The starting design is a 121-residue nanobody set against a ParB/Sulfiredoxin domain-containing protein from Chryseobacterium.

Target sequence: MKKTSSIFKKNPEKHDYPAAKDYLELIYDEQKTAGIIKKLTEATTIYKKCKDVFRASELPLLPRENKYVQEDLQKIKKEIKISPILLVRGNNKLIIADGYHRMCASYHLNEDLELPCRLV

Starting binder: QVQLQESGGGLVQPGGSLRLSCAASGRTISDAVASWFRQAPGKEREFVATALWSSSSTFYADSVQGRFTVSRDNAKNTVYLQMNSLKPEDTAVYYCAIKDLSGPSPDYDYWGQGTQVTVSS

Modelled complex:
Amino acid sequence: MKKTSSIFKKNPEKHDYPAAKDYLELIYDEQKTAGIIKKLTEATTIYKKCKDVFRASELPLLPRENKYVQEDLQKIKKEIKISPILLVRGNNKLIIADGYHRMCASYHLNEDLELPCRLV
Amino acid sequence: QVQLQESGGGLVQPGGSLRLSCAASGRTISDAVASWFRQAPGKEREFVATALWSSSSTFYADSVQGRFTVSRDNAKNTVYLQMNSLKPEDTAVYYCAIKDLSGPSPDYDYWGQGTQVTVSS
Repeated sequence: MKKTSSIFKKNPEKHDYPAAKDYLELIYDEQKTAGIIKKLTEATTIYKKCKDVFRASELPLLPRENKYVQEDLQKIKKEIKISPILLVRGNNKLIIADGYHRMCASYHLNEDLELPCRLV
Repeated sequence: QVQLQESGGGLVQPGGSLRLSCAASGRTISDAVASWFRQAPGKEREFVATALWSSSSTFYADSVQGRFTVSRDNAKNTVYLQMNSLKPEDTAVYYCAIKDLSGPSPDYDYWGQGTQVTVSS
């Protein structure tokens, strides 16, 4: 199993949810966003292939030189665990509500890795 | 600028063990991610195992989890794959590859030529 529990925390951190909220409010109104955040806090953490999340979200792979990708790679190298990915099903494509740079960092380690996610 | 040389392959009976080595020359690989891949005739190359830098983090394909152990000896600039409880399905050419995460490429930068592992009764 290419699961990444040695790299990732089991559960999201408290501060990950305000970050996801800030992003989702650009897409949805406040009431819908609050409902989504509540569902994310209650969801079970599951594993998804990094490359499948990229394909479903249609987001590009940021290069290794990206400042935030490098920060996440350095955390991983120092064995500091990073937070799971927060995902939301959008109308046309998957929305990465939090964790895009951590996803890019993980892909650069191995494209076949499975990442812990919460998906609502 | 890096050359990788695999060794340790051969013929072994089911249930047996082999230890593959991948010696790197030309530069130190301590800052690189190292992986093993394998390819059976008529099949696509598949991921087997990854060892991150000098950390304890390792990852395995489901088909080898619990049977194979990847490790590295940075002082010898060498990556290992300990293969236990071998099955006929493990028969393949095994390749090591390294990726320098400080460079721009998303792919593995260097590959070995491969070593044949045959598991046959």

All structures here are predicted, and every binding outcome is computed from them rather than measured. Numbering runs sequentially along each chain, not by an antibody scheme.

In the binder's CDR2, Leu52 and Trp53 rest on target Leu109, Phe59 lies against target Thr4, Ile7 and Leu113, and the Ser56 backbone hydrogen-bonds to target Glu79. CDR3 gathers around target Arg64 and His108, while Asp31 in CDR1 forms a salt bridge with target Lys77. Framework residues Phe47 and Tyr60 meet the target's N-terminus. Each mutant is compared with the reference, the best design so far, beginning with this one.

With Ser56Arg in place, the binder is predicted to hold the target far more loosely. Serine's backbone bonds to target Glu79, and arginine looks like a natural partner for that acid, but the mutant cannot be docked with confidence. No contacts are available to explain the loss, and the change is dropped.

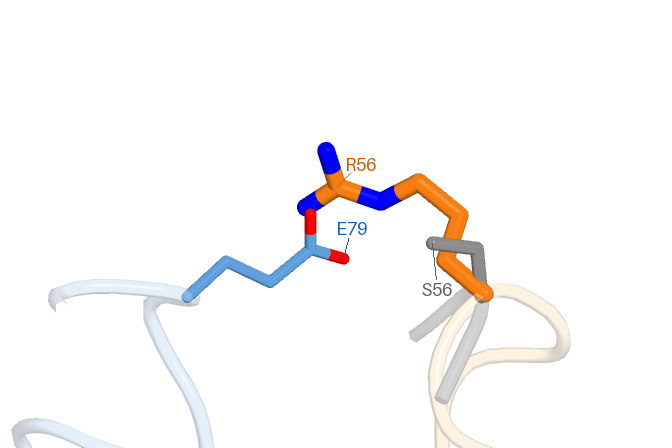
Ser56Arg laid onto the earlier pose beside target Glu79, with the old side chain gray, the new one orange and the target blue. Throughout, dashed lines are the polar contacts of just the one model drawn; the text goes by what most predictions agree on, which may be fewer bonds.

The mutant carrying Ser102Phe and Tyr108Trp appears in the model to bind far more strongly than the reference. In CDR3, Ser102 only grazes target Glu65, whereas phenylalanine lies along the target helix at Leu73, Gln74 and Lys77. Trp108 trades tyrosine's faint contacts for packing against target Arg64, which also gains a salt bridge from binder Asp109. Burying more nonpolar surface probably helps, though neither change is isolated. Both enter the new reference.

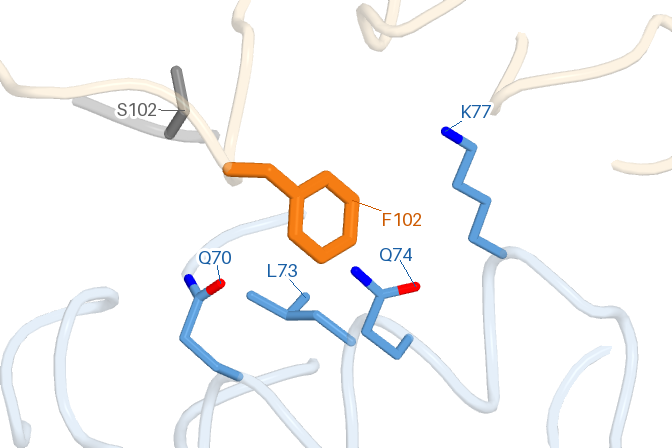
Ser102Phe with target Gln70, Leu73, Gln74 and Lys77.

Phe59Leu with Phe102Ser gives what is predicted to be a much poorer binder. Leu59 keeps target Leu113 but loses Thr4 and Ile7, Ser102 merely brushes target Gln70, and the binder shifts. Removing two rings plausibly loosens two separate patches, so both phenylalanines stay.

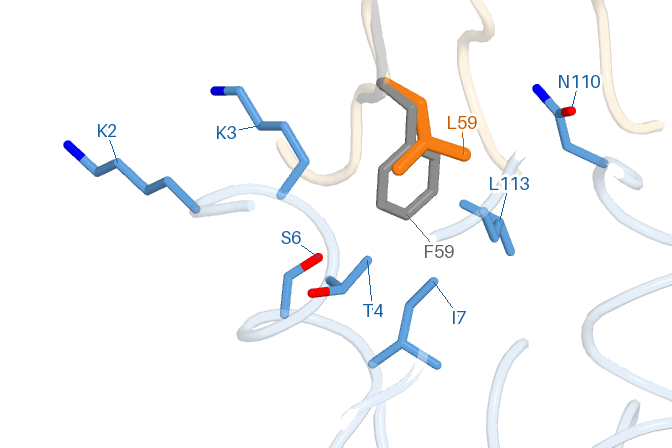
Phe59Leu among target residues including Thr4, Ile7 and Leu113.

Once Trp53Leu and Leu101Asp are made, modelled binding is far weaker, and no reliable pose emerges. In the reference, Trp53 covers target Ile76, Lys77 and Leu109, while Leu101 touches target Arg64, Leu73, His108 and Leu109. Shrinking one side chain and placing a charge beside the target's leucines could each be costly. Neither change is kept.

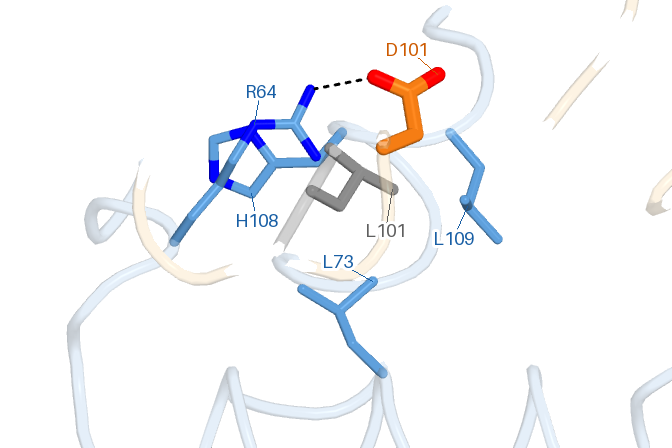
Leu101Asp with target Arg64, Leu73, His108 and Leu109.

The Leu52Asp and Trp108Phe mutant is expected to bind much less strongly than the reference. Its placement is uncertain, leaving only the old contacts as evidence: Leu52 against target Ile7 and Leu109, and Trp108 against target Arg64. Burying a carboxylate between aliphatic side chains is a likely penalty, although the smaller ring may contribute. The reference stands.

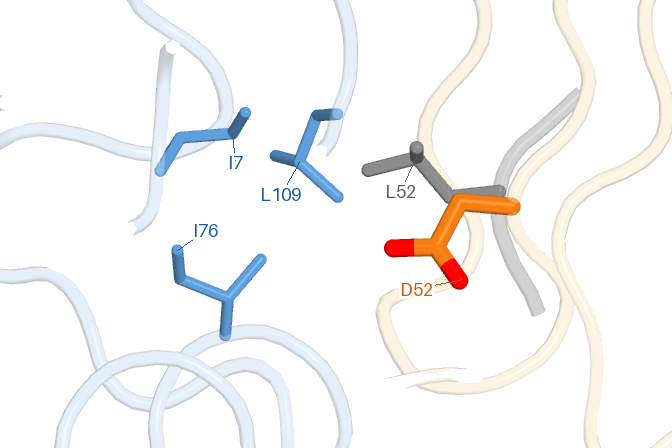
Leu52Asp laid onto the earlier pose, with target Ile7, Ile76 and Leu109.

Thr50Ala with Phe59Val makes a far poorer binder by prediction, with no dependable docking. Thr50 has only a glancing contact with target Asn110, while Phe59 spans target Thr4, Ile7 and Leu113. Short, branched valine probably cannot cover that surface, but its effect is not separated from the alanine's. Both are discarded.

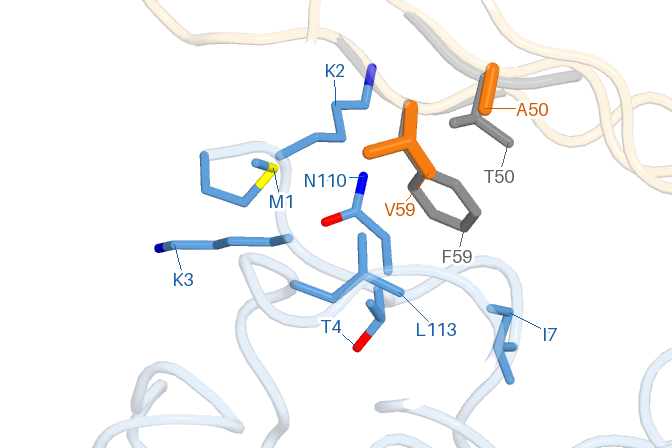
Phe59Val and Thr50Ala laid onto the earlier pose, near target Thr4, Ile7, Asn110 and Leu113.

With Phe102Val and Trp108Leu in place, the computed grip on the target is far looser. The changes remove the rings that meet the target's Leu73 to Lys77 stretch and its Arg64, and the model settles on no convincing arrangement. The smaller side chains may leave CDR3 too little to rest on. The reference is unchanged.

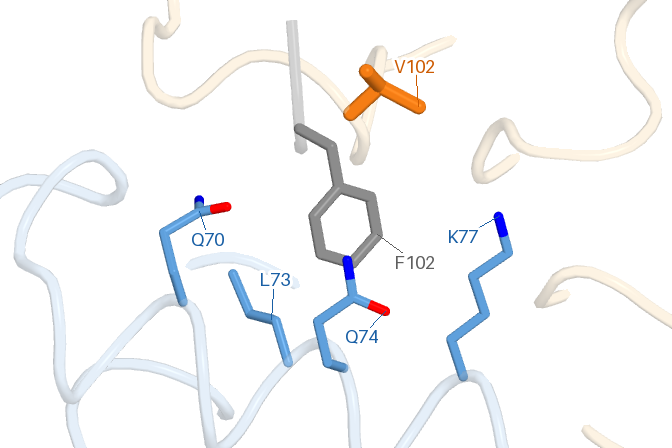
Phe102Val laid onto the earlier pose, with target Gln70, Leu73, Gln74 and Lys77.

The Trp108Glu and Asp109Ser mutant is predicted to bind about as strongly as the reference. Both the ring packing and the salt bridge at target Arg64 disappear, and neither new residue finds a lasting partner. The backbone of binder Leu101 and Gly103 bonds to that arginine instead, perhaps compensating. This suggests that Phe102 matters more than Trp108 in their joint gain. The mutant is not carried forward.

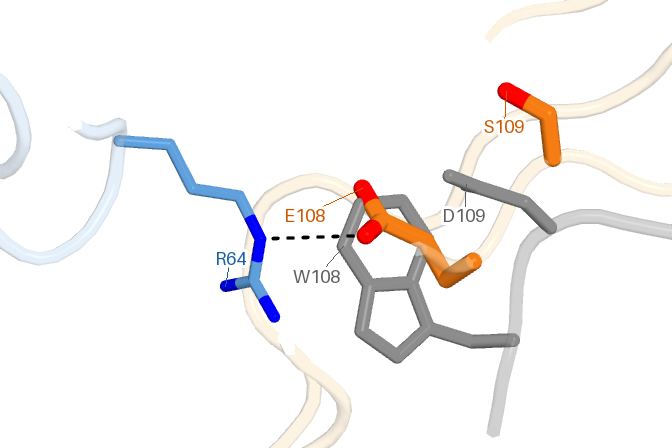
Trp108Glu and Asp109Ser with target Arg64.

Ser55Gly yields what is expected to be a better binder. Neither residue at this CDR2 position holds a steady contact with the target, so the effect looks indirect. Binder Ser57 gains a hydrogen bond to target Ser6 and Phe102 reaches target Gln70, although Asp109 loses its salt bridge. Glycine's backbone freedom may let the loop settle more comfortably. This becomes the reference.

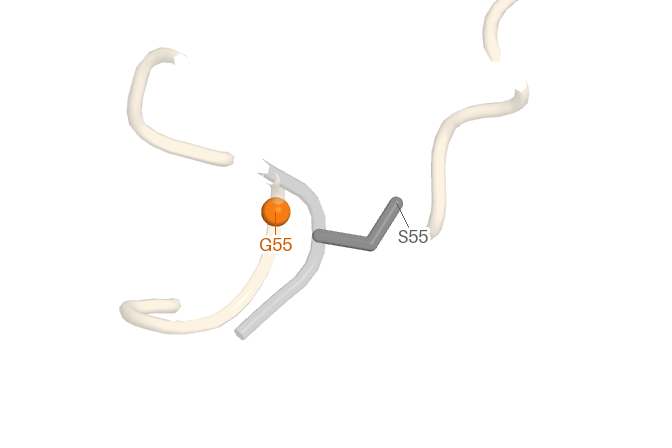
Ser55Gly, with no target residue near enough to be drawn.

Once Thr58Pro and Phe102Leu are introduced, the binder is modelled as binding far more loosely. Position 58 makes no consistent contact before or after, and Leu102 retains target Leu73, Gln74 and Lys77, losing only Gln70. That difference hardly explains so large a drop. Proline may strain the backbone beside binder Phe59, or leucine may fit less well than a ring. Neither is retained.

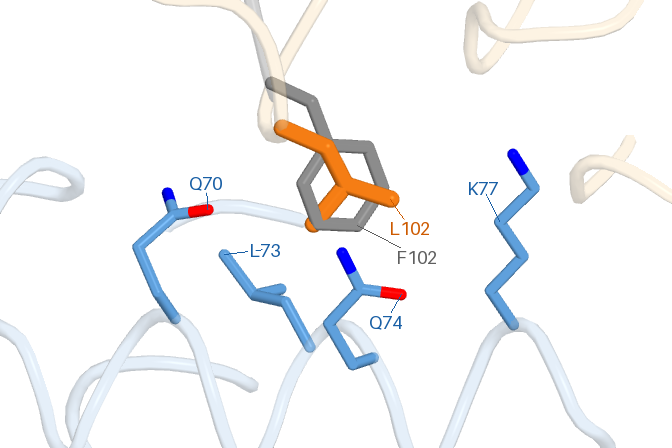
Phe102Leu with target Gln70, Leu73, Gln74 and Lys77.

The mutant combining Trp53Tyr and Ser56Arg appears in the model to bind more strongly than the reference. Tyr53 keeps target Lys77 and Leu109 while giving up Ile76, and Arg56 replaces a hydrogen bond to target Glu79 with a salt bridge. Ser56Arg alone fares badly in the starting design, so any benefit from the charge pair presumably depends on Tyr53, Gly55 or the altered CDR3. Both changes join the reference.

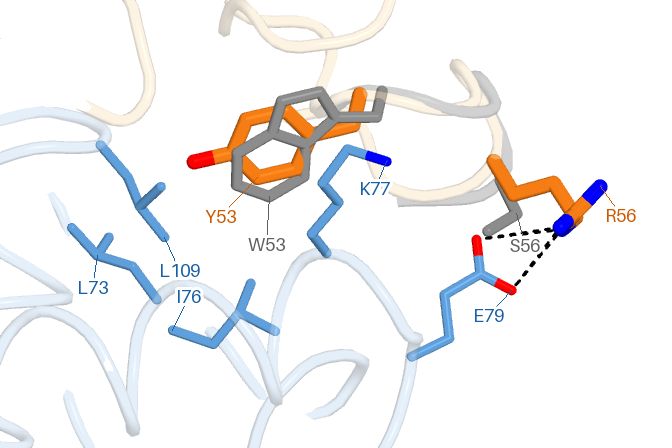
Trp53Tyr and Ser56Arg with target Leu73, Ile76, Lys77, Glu79 and Leu109.

Ser30Trp gives a much poorer binder in the prediction. Like serine, tryptophan at this CDR1 position only skims target Lys77. Neighbouring Asp31 loses both its packing and its salt bridge with that lysine, and binder Phe47 leaves target Lys2. The bulk seems to disturb useful contacts, and extra CDR3 packing does not make up for them. Ser30 stays.

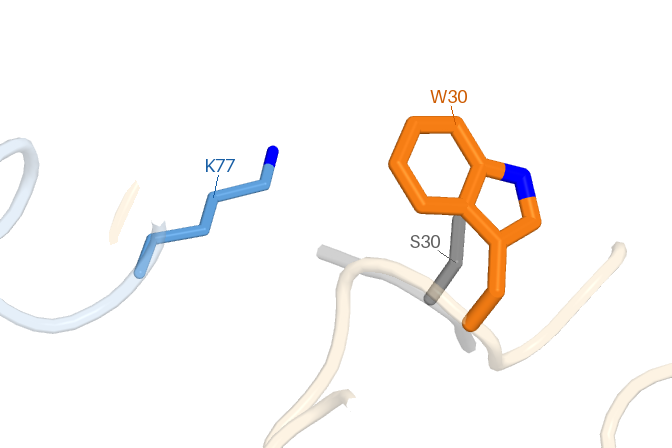
Ser30Trp beside target Lys77.

With Ser105Arg in place, the binder is expected to hold the target more loosely. The Ser105 backbone hydrogen-bonds to target Arg64, whereas the mutant loses that bond and sets one positive charge near another. Repulsion is a reasonable explanation, and binder Lys99 also stops packing against that target arginine. The change is set aside.

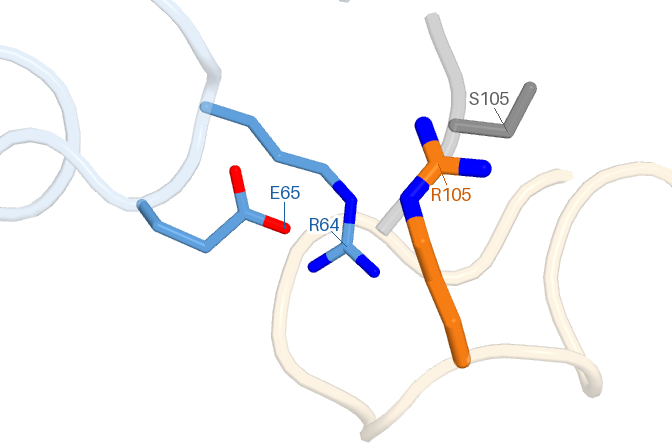
Ser105Arg with target Arg64 and Glu65, the old binder laid onto the new pose.

The Phe59Lys mutant is computed to bind far less strongly than the reference. Phenylalanine here touches target Lys2, Lys3, Thr4, Ile7 and Leu113, but lysine keeps only Leu113, and the pose moves. This single change ties the loss to position 59. A flexible cation is probably a poor substitute for a flat ring on a nonpolar patch bordered by lysines. Phe59 remains.

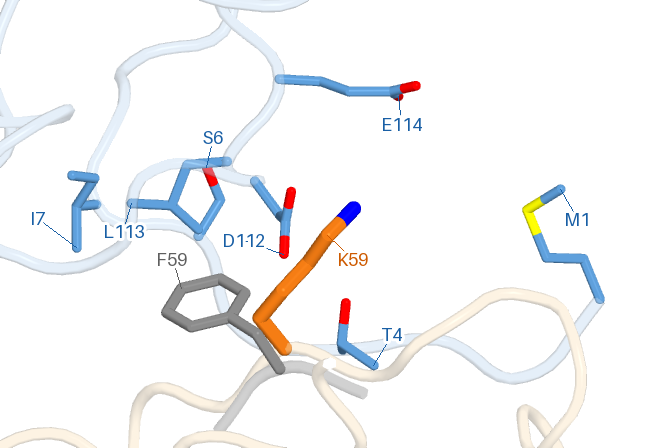
Phe59Lys among target residues including Thr4, Ile7, Asp112 and Leu113.

Leu52Asp with Phe59Ser makes a far poorer predicted binder, and no trustworthy pose is found. Both original side chains touch target Ile7, with Leu52 also on target Leu109 and Phe59 on target Leu113 and the N-terminal segment. Small polar replacements presumably dismantle this hydrophobic cluster, in line with the earlier losses involving either position. Neither is adopted.

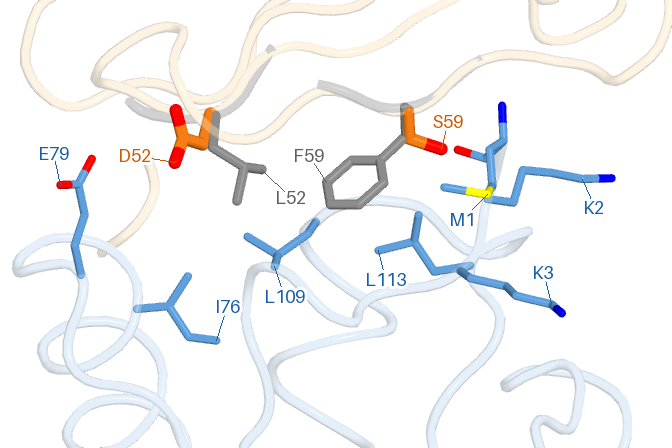
Phe59Ser and Leu52Asp laid onto the earlier pose, near target Lys2, Lys3, Leu109 and Leu113.

The best design overall carries Trp53Tyr, Ser55Gly, Ser56Arg, Ser102Phe and Tyr108Trp. Its interface is confidently modelled, and it is predicted to bind far better than the start.

Final binder: QVQLQESGGGLVQPGGSLRLSCAASGRTISDAVASWFRQAPGKEREFVATALYSGRSTFYADSVQGRFTVSRDNAKNTVYLQMNSLKPEDTAVYYCAIKDLFGPSPDWDYWGQGTQVTVSS

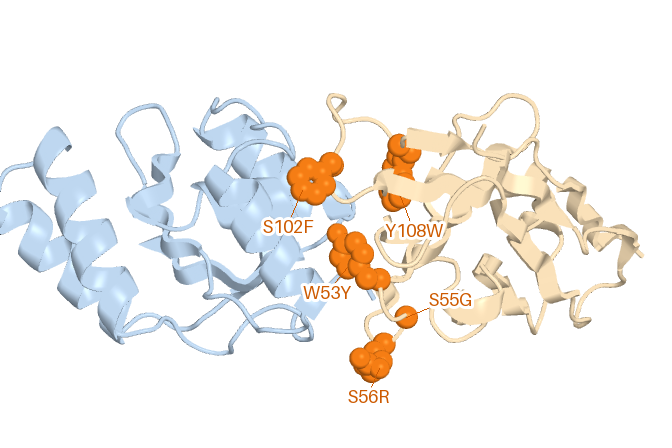
The whole final complex, with the target pale blue, the binder pale orange and side chains that differ from the start as orange spheres.

Against this target, the predictions favor hydrophobic cover for its Ile7, Leu109 and Leu113. Phenylalanine at binder position 59 is the best-supported choice, accompanied by leucine at 52 and an aromatic ring at 53. Along the target helix from Gln70 to Lys77, they favor binder Leu101 and Phe102. The evidence for 52, 53, 101 and 102 comes only from paired changes.

Around that core, the favored binder has Asp31 facing target Lys77, glycine at 55 and, in this loop setting, Arg56 facing target Glu79. Target Arg64 seems well served by CDR3 backbone hydrogen bonds, leaving some freedom at binder positions 108 and 109. The predictions argue against small or charged residues at the hydrophobic positions, tryptophan's bulk at 30, a positive charge at 105 and, less certainly, proline at 58.